# Designing an antibody Fv against a DUF982 domain-containing protein from Aquibium

Target sequence: MAKEFEQAVVIDGPVGQVEVATARQAYDVLSDPAWPDRGPAHEEAVETALKVLDGHRSTVDAYDTFLRAAKEAGNLVE

Starting Fv, numbered sequentially along each chain: VH: EVQLQQSGAELVRPGASVKLSCTASGFTFTSHHMHWVKQRPEQGLEWIGRIYPKDDITRYAPKFQDKATITADTSSNTAYLQLSSLTSEDTAVYYCTRDQRRGGFRLDYWGQGTTLTVSS VL: DIQMTQTTSSLSASLGDRVTISCRASQDIYKYLNWYQQKPDGTVKLLIYYASNLQSGVPSRFSGSGSGTDYSLTISNLEQEDIATYFCQQSLQSPYTFGGGTKLEIK

Modelled complex:
Amino acid sequence: MAKEFEQAVVIDGPVGQVEVATARQAYDVLSDPAWPDRGPAHEEAVETALKVLDGHRSTVDAYDTFLRAAKEAGNLVE
Amino acid sequence: EVQLQQSGAELVRPGASVKLSCTASGFTFTSHHMHWVKQRPEQGLEWIGRIYPKDDITRYAPKFQDKATITADTSSNTAYLQLSSLTSEDTAVYYCTRDQRRGGFRLDYWGQGTTLTVSS
Amino acid sequence: DIQMTQTTSSLSASLGDRVTISCRASQDIYKYLNWYQQKPDGTVKLLIYYASNLQSGVPSRFSGSGSGTDYSLTISNLEQEDIATYFCQQSLQSPYTFGGGTKLEIK
């Protein structure tokens, strides 16, 4: 059963803000070649989102790792 | 109006340490990354690192990881750059600057610069 | 590290001219490219961000363009106050590297 994040994450994209509310949406934005400032948190968030989509991890894990990736990239809107 | 006021010029001996300051006003200090940039006359601009004052998360250019320490004091809205084991290569002007991230990351306001001279 | 190259280090032009300053990245930076102006007194000002967006308060005679690895800053109708050094910077990946600068002088 795919669940939305309990709270959407808003990131600042180059053409405006983007709301990320699901593991699928997180995977899509993280996988865009233009995702800025990639590092260890980005790598973990991509892997975690994939595992959530395969049914092997919780949406809470995708939310938490995505938040860390957004902080690493500096595009998290608070 | 946004202002970044940097500390005055420094003259120091090789091997010493120095701590430069940058006091912010006119914006919410905890809502922006603060960056430090080095400029030598013939070498252009070099990005040193950044700090997010809200959570003290830092990032450094690899060249500066063993040279620079960036901190922030949210009670005084002041960012600091500490440079250790000074050599003549550290003689430069150092800028603090604020980032803005809506519509893409950029350094939208800059301090006036602090001249550091390392003299034997 | 992403290297940023401004092959022209110095450029001379006349008042009223249209000048173009070039910047090349060592890899695709997906328009994460900013332009800065440094006046002779050392003051630094953001001009252009995300390749083509004009910063608030910057005169409309400044414009930016480019994509991929090739970017440019254009100044139309050059004025005396535009005497400065112009730097590009990639903002895609730390360390956020700068080009070497292009110093603009009046003939």

The effect of every mutation is inferred from predicted structures, so contacts and outcomes alike are computed, not measured.

## Tyrosine in place of heavy-chain Gly103, arginine in place of light-chain Leu92

What happens when both third CDR loops gain bulk? Computed binding falls sharply. In the starting design, Gly103's backbone hydrogen-bonds to target Asp12, while Leu92 rests on target Pro36 and makes a backbone hydrogen bond with Asp37. The mutant has no reliable pose to show which mutation is responsible.

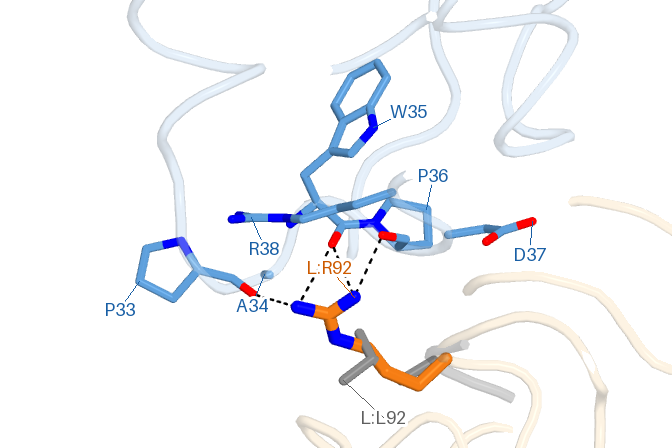
Arginine in place of light-chain Leu92 near target Pro33 to Arg38, with the old side chain gray, the new orange and the target blue. In every panel, a dashed line is a polar contact in that particular model; the text goes by what most predictions agree on, which may be fewer bonds.

## Leucine in place of light-chain Tyr30, proline in place of light-chain Ser94

How do these CDR-L1 and CDR-L3 mutations fare? The mutant underperforms badly in silico. Tyr30 lies against target Pro33 and Ala34, and Ser94 hydrogen-bonds to target Asp37 through backbone and side chain. Proline has neither donor, a plausible cost, though the new pose is uncertain.

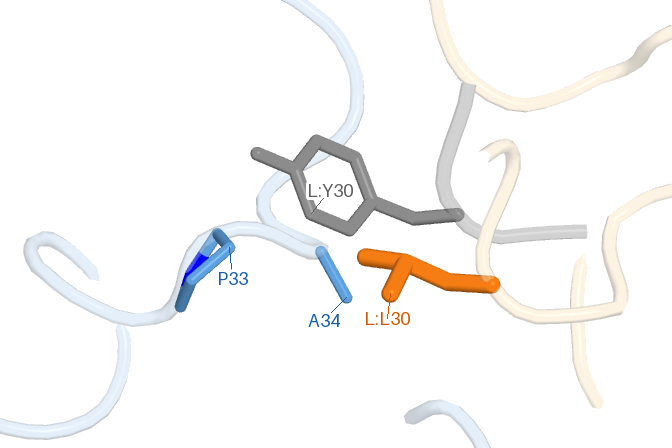
Leucine in place of light-chain Tyr30, beside target Pro33 and Ala34.

## Arginines in place of light-chain Asn53 and Leu92

What does extra positive charge in CDR-L2 and CDR-L3 do? It is predicted to diminish binding greatly. Asn53 has no lasting target contact to lose, whereas Leu92 covers target Pro36. With no dependable pose, the contacts leave the drop unexplained.

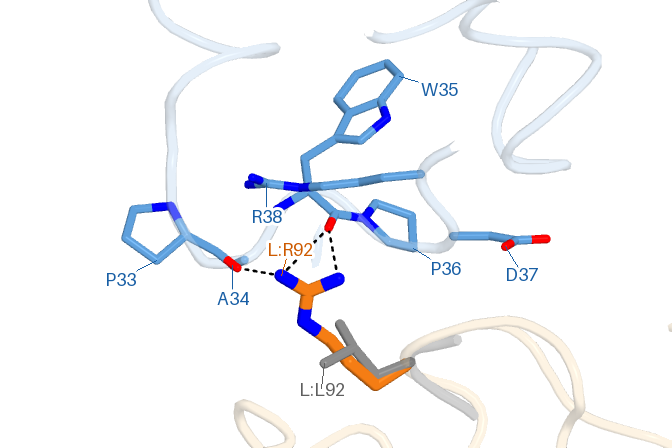
Arginine in place of light-chain Leu92, near target Pro33 to Arg38.

## Threonine in place of heavy-chain Asp55, proline in place of light-chain Tyr32

How do CDR-H2 and CDR-L1 respond? The modelled interaction gets far weaker, and the Fv's placement becomes uncertain. Asp55 makes no consistent contact, but Tyr32 presses on target Ala34 and hydrogen-bonds to its backbone. Losing that ring and hydroxyl seems the likelier cause.

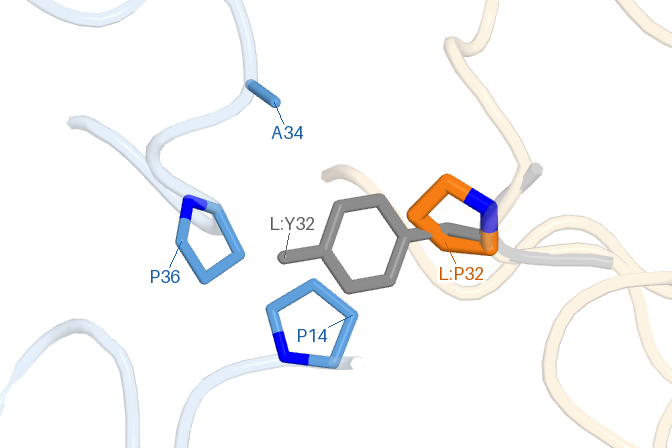
Proline in place of light-chain Tyr32, overlaid on the earlier pose with target Pro14, Ala34 and Pro36.

## Alanine in place of heavy-chain Arg102, arginine in place of light-chain Asn53

What if CDR-H3 loses an arginine and CDR-L2 gains one? Computed binding stays about level, so the starting design remains the running best. Alanine, like Arg102, only grazes target Asp12. Arg53 adds a hydrogen bond to the backbone of target Pro14. Elsewhere, heavy-chain His33 meets target Gly74 and heavy-chain Gly104 bonds to target Asp12, but heavy-chain Asp55 nears the like-charged target Glu78, perhaps offsetting these gains.

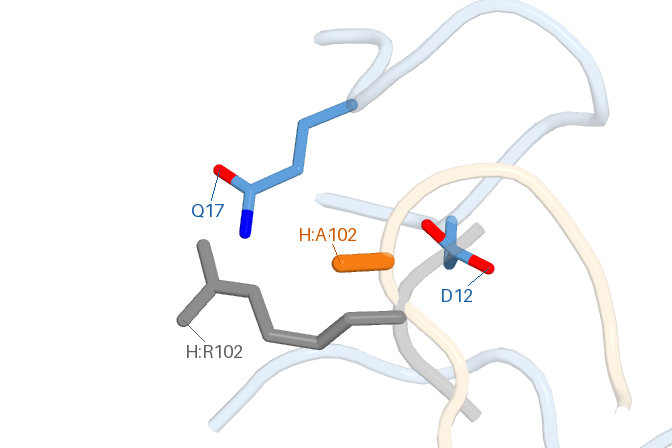
Alanine in place of heavy-chain Arg102, with target Asp12 and Gln17.

## Phenylalanine in place of heavy-chain Gly103, lysine in place of light-chain Gln93

What do a ring in CDR-H3 and a charge in CDR-L3 bring? They are expected to hurt considerably. Gly103 bonds to target Asp12, while Gln93 lies against target Asp37 and hydrogen-bonds to the Arg38 backbone. Lysine might sit poorly beside that arginine, but no trustworthy pose confirms it.

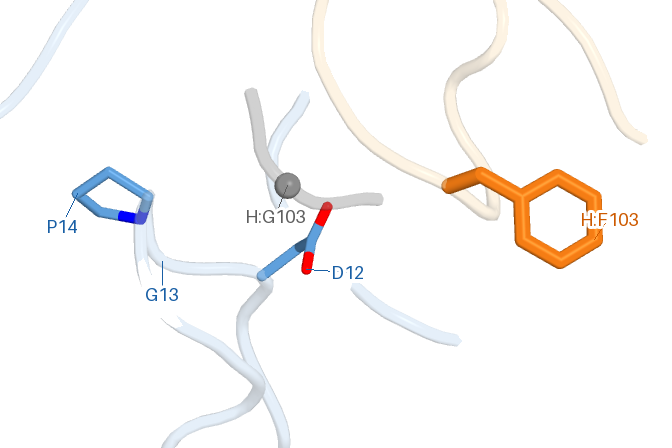
Phenylalanine in place of heavy-chain Gly103, overlaid on the earlier pose with target Asp12, Gly13 and Pro14.

## Tyrosine in place of heavy-chain Arg102, lysine in place of light-chain Tyr30

What if CDR-H3 and CDR-L1 trade charge for ring? Predicted binding drops steeply, leaving no settled pose. Arg102 only brushes the target, and its removal was tolerated alongside Arg53. Suspicion therefore falls on the added tyrosine's bulk or on losing Tyr30's packing against target Pro33 and Ala34.

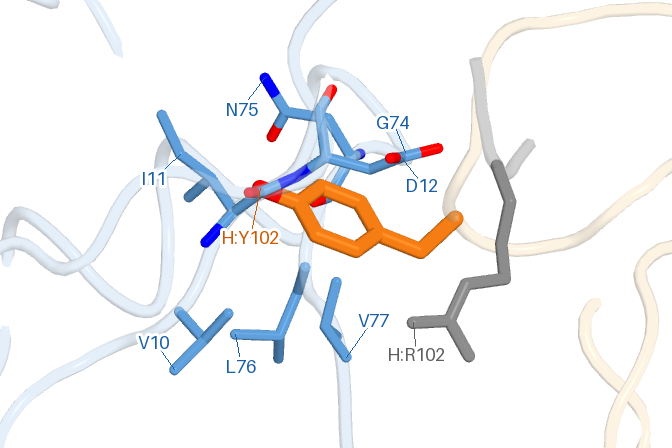
Tyrosine in place of heavy-chain Arg102, overlaid on the earlier pose with target Val10 to Asp12 and Gly74 to Val77.

## Leucine in place of heavy-chain Asp99, arginine in place of light-chain Leu92

How does this pairing in the third CDR loops perform? It outperforms the starting design by a wide margin in silico and becomes the running best. Arg92 gives up leucine's packing on target Pro36 but keeps the backbone bond with Asp37. Despite nearby target Arg38, it adds hydrogen bonds to the Pro33 and Trp35 backbone, whose carbonyls suit arginine's donors. Contacts shift elsewhere too: heavy-chain Arg59 loses its salt bridge to target Glu72, while heavy-chain His33 settles on target Gly74.

Neither Asp99 nor Leu99 steadily touches the target. Since Arg92 appeared in two much weaker mutants, Leu99 may help indirectly, perhaps by shaping CDR-H3, but it is never tested alone.

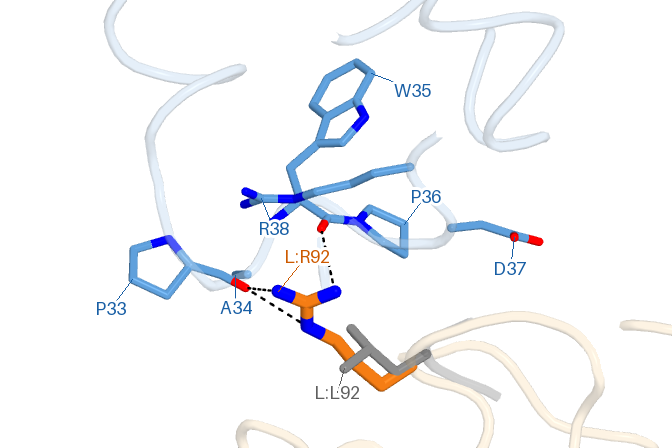
Arginine in place of light-chain Leu92, alongside target Pro33 to Arg38.

## Lysine in place of heavy-chain Arg59, tyrosine in place of heavy-chain Gly103

With Leu99 and Arg92 retained, what do these CDR-H2 and CDR-H3 mutations do? They are predicted to boost binding, and both join the running best. Lys59 keeps the salt bridge to target Asp37 but drops arginine's hydrogen bonds to the Asp37 and Glu72 backbone. Gly103 by now only skims target Gly13 and Pro14, whereas Tyr103 makes a backbone hydrogen bond with Gly13 and packs against Val15 and Gly16. That added surface could explain the gain, though Tyr103 fared poorly in the first mutant, so context evidently matters.

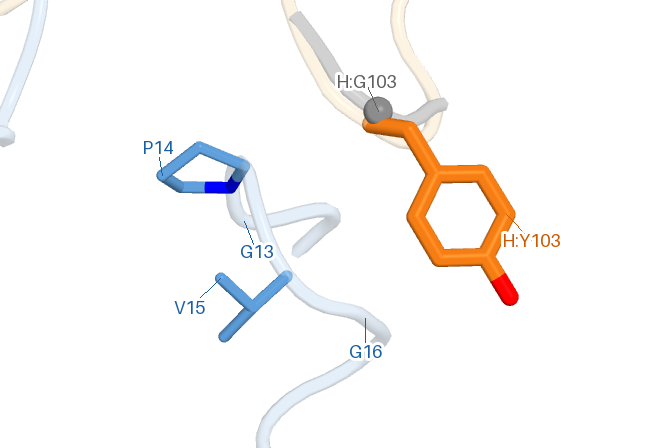
Tyrosine in place of heavy-chain Gly103, with target Gly13 to Gly16.

## Phenylalanine in place of light-chain Tyr32, glycine in place of light-chain Ser94

What follows from removing hydroxyls in CDR-L1 and CDR-L3? Computed binding goes down sharply. Phe32 still touches target Ala34 but loses the hydrogen bond to its backbone and the packing on Pro36. Gly94 keeps only the backbone bond to target Asp37, and light-chain Gln93 loses its bond to that aspartate too. Either hydroxyl, or both, may be important.

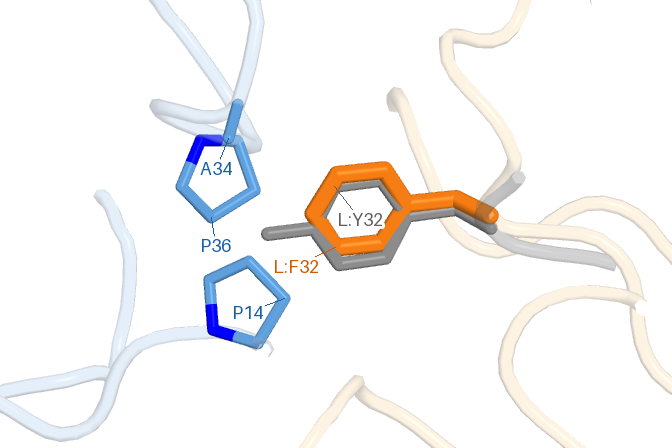
Phenylalanine in place of light-chain Tyr32, with target Pro14, Ala34 and Pro36.

## Arginine in place of heavy-chain Phe105, aspartate in place of light-chain Tyr30

What if charges replace rings in CDR-H3 and CDR-L1? The mutant falls far below the running best in silico, with no credible pose. Phe105 nestles against target Pro36, Ala73, Gly74 and Asn75, and Tyr30 against target Pro33. These uncharged surfaces probably offer little compensation for burying a charge.

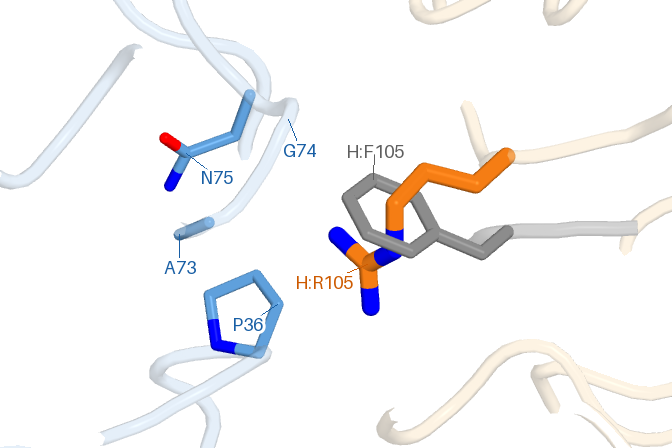
Arginine in place of heavy-chain Phe105, with target Pro36, Ala73, Gly74 and Asn75.

## Glutamine in place of light-chain Arg92, tyrosine in place of light-chain Gln93

How does CDR-L3 take two adjacent mutations? The modelled interaction weakens greatly. Together, Arg92 and Gln93 hydrogen-bond to target Pro33, Trp35, Asp37 and Arg38. A shorter donor and a bulky ring may disrupt this network, though their own contacts cannot be resolved.

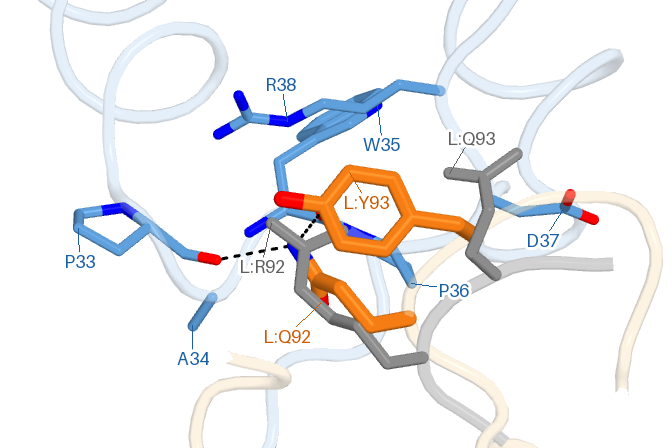
Glutamine and tyrosine in place of light-chain Arg92 and Gln93, near target Pro33 to Arg38.

## Tryptophan in place of heavy-chain Tyr52, phenylalanine in place of heavy-chain Tyr103

What do different aromatics in CDR-H2 and CDR-H3 achieve? They are expected to hurt. Tyr52 only brushes target Glu78, while Trp52 packs against it and target Lys71. Phe103 keeps tyrosine's contacts and adds target Pro14. The extra packing does not explain the decline.

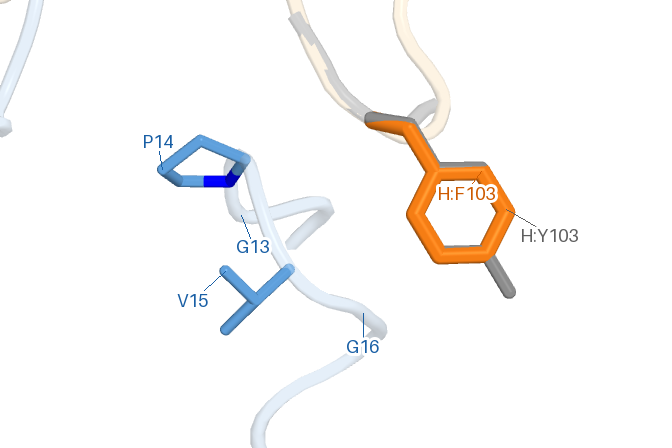
Phenylalanine in place of heavy-chain Tyr103, with target Gly13 to Gly16.

## Valine in place of heavy-chain Tyr103, lysine in place of light-chain Gln93

How does this pair in the third CDR loops compare? Predicted binding is much diminished, and the pose is unreliable. Valine may cover target Val15 and Gly16 less well than tyrosine, and lysine may not reproduce Gln93's bonds to target Asp37 and Arg38. Both mutants carrying Lys93 fare poorly.

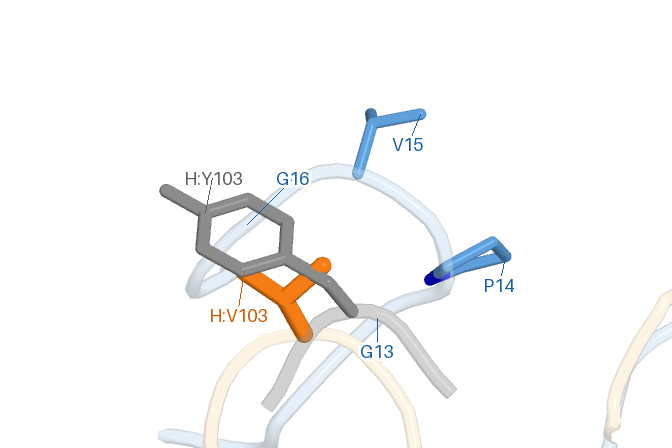
Valine in place of heavy-chain Tyr103, with target Gly13 to Gly16.

## Serine in place of heavy-chain Arg102, asparagine in place of light-chain Ser94

What do these polar mutations in CDR-H3 and CDR-L3 do? Computed binding plunges, and no clear pose emerges. In the running best, Arg102 forms a salt bridge with target Asp12, which serine cannot make. Asparagine may also be too long to mimic Ser94's bonding to target Asp37.

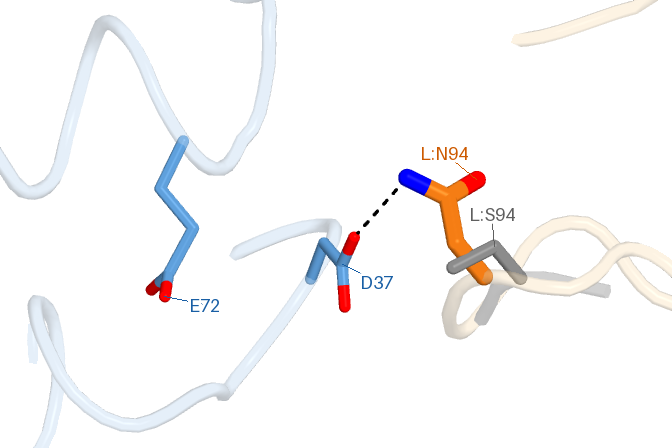
Asparagine in place of light-chain Ser94, with target Asp37 and Glu72.

## Arginine in place of light-chain Tyr50, aspartate in place of light-chain Tyr96

What happens when CDR-L2 and CDR-L3 exchange tyrosines for charges? The mutant underperforms severely in silico. Tyr50 rests on target Pro14, and Tyr96 both packs against and hydrogen-bonds to target Asp37. An aspartate there would probably repel Asp37, although the pose is too uncertain to show it.

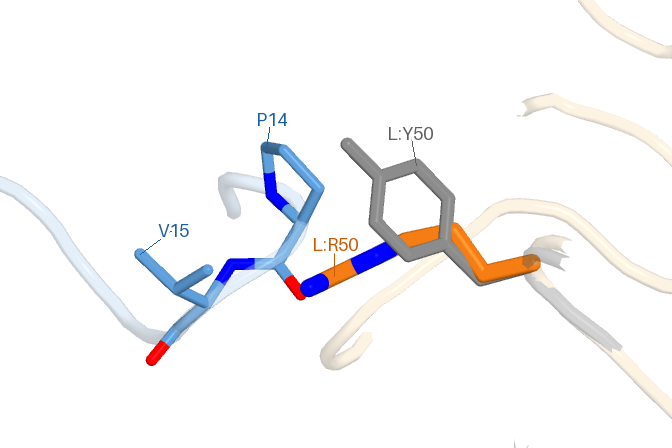
Arginine in place of light-chain Tyr50, overlaid on the earlier pose with target Pro14 and Val15.

## What this target wants from a binder

The overall best carries heavy-chain Lys59, Leu99 and Tyr103 with light-chain Arg92. It has a confidently modelled interface and is predicted to bind far better than the starting design.

Its sequence: VH: EVQLQQSGAELVRPGASVKLSCTASGFTFTSHHMHWVKQRPEQGLEWIGRIYPKDDITKYAPKFQDKATITADTSSNTAYLQLSSLTSEDTAVYYCTRLQRRYGFRLDYWGQGTTLTVSS VL: DIQMTQTTSSLSASLGDRVTISCRASQDIYKYLNWYQQKPDGTVKLLIYYASNLQSGVPSRFSGSGSGTDYSLTISNLEQEDIATYFCQQSRQSPYTFGGGTKLEIK

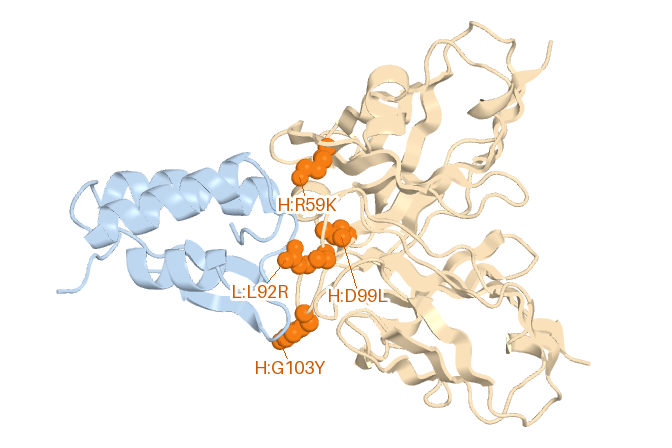
The final complex, with the target pale blue, the binder pale orange and the mutated side chains as orange spheres.

The predictions favor surrounding target Asp37 with positive charges (heavy-chain Arg50 and Lys59) and hydrogen-bond donors (light-chain Gln93, Ser94 and Tyr96). Basic side chains also meet target Asp12 (heavy-chain Arg101 and Arg102) and target Glu78 (heavy-chain Lys54). The target backbone from Pro33 to Trp35 suits donors with reach: light-chain Tyr32, and light-chain Arg92 when accompanied by heavy-chain Leu99.

Aromatic rings are favored on the uncharged patches: light-chain Tyr30 on target Pro33, light-chain Tyr50 on target Pro14, heavy-chain Phe105 between target Pro36 and Gly74, and, in this background, heavy-chain Tyr103 on target Val15 and Gly16.

The predictions argue against replacing those rings with charges, removing the hydroxyls of light-chain Tyr32 and Ser94, or disturbing the donors around target Asp37. Because every mutant changes two positions, these preferences are inferred from pairs, and a mutation's predicted value can depend on its partners.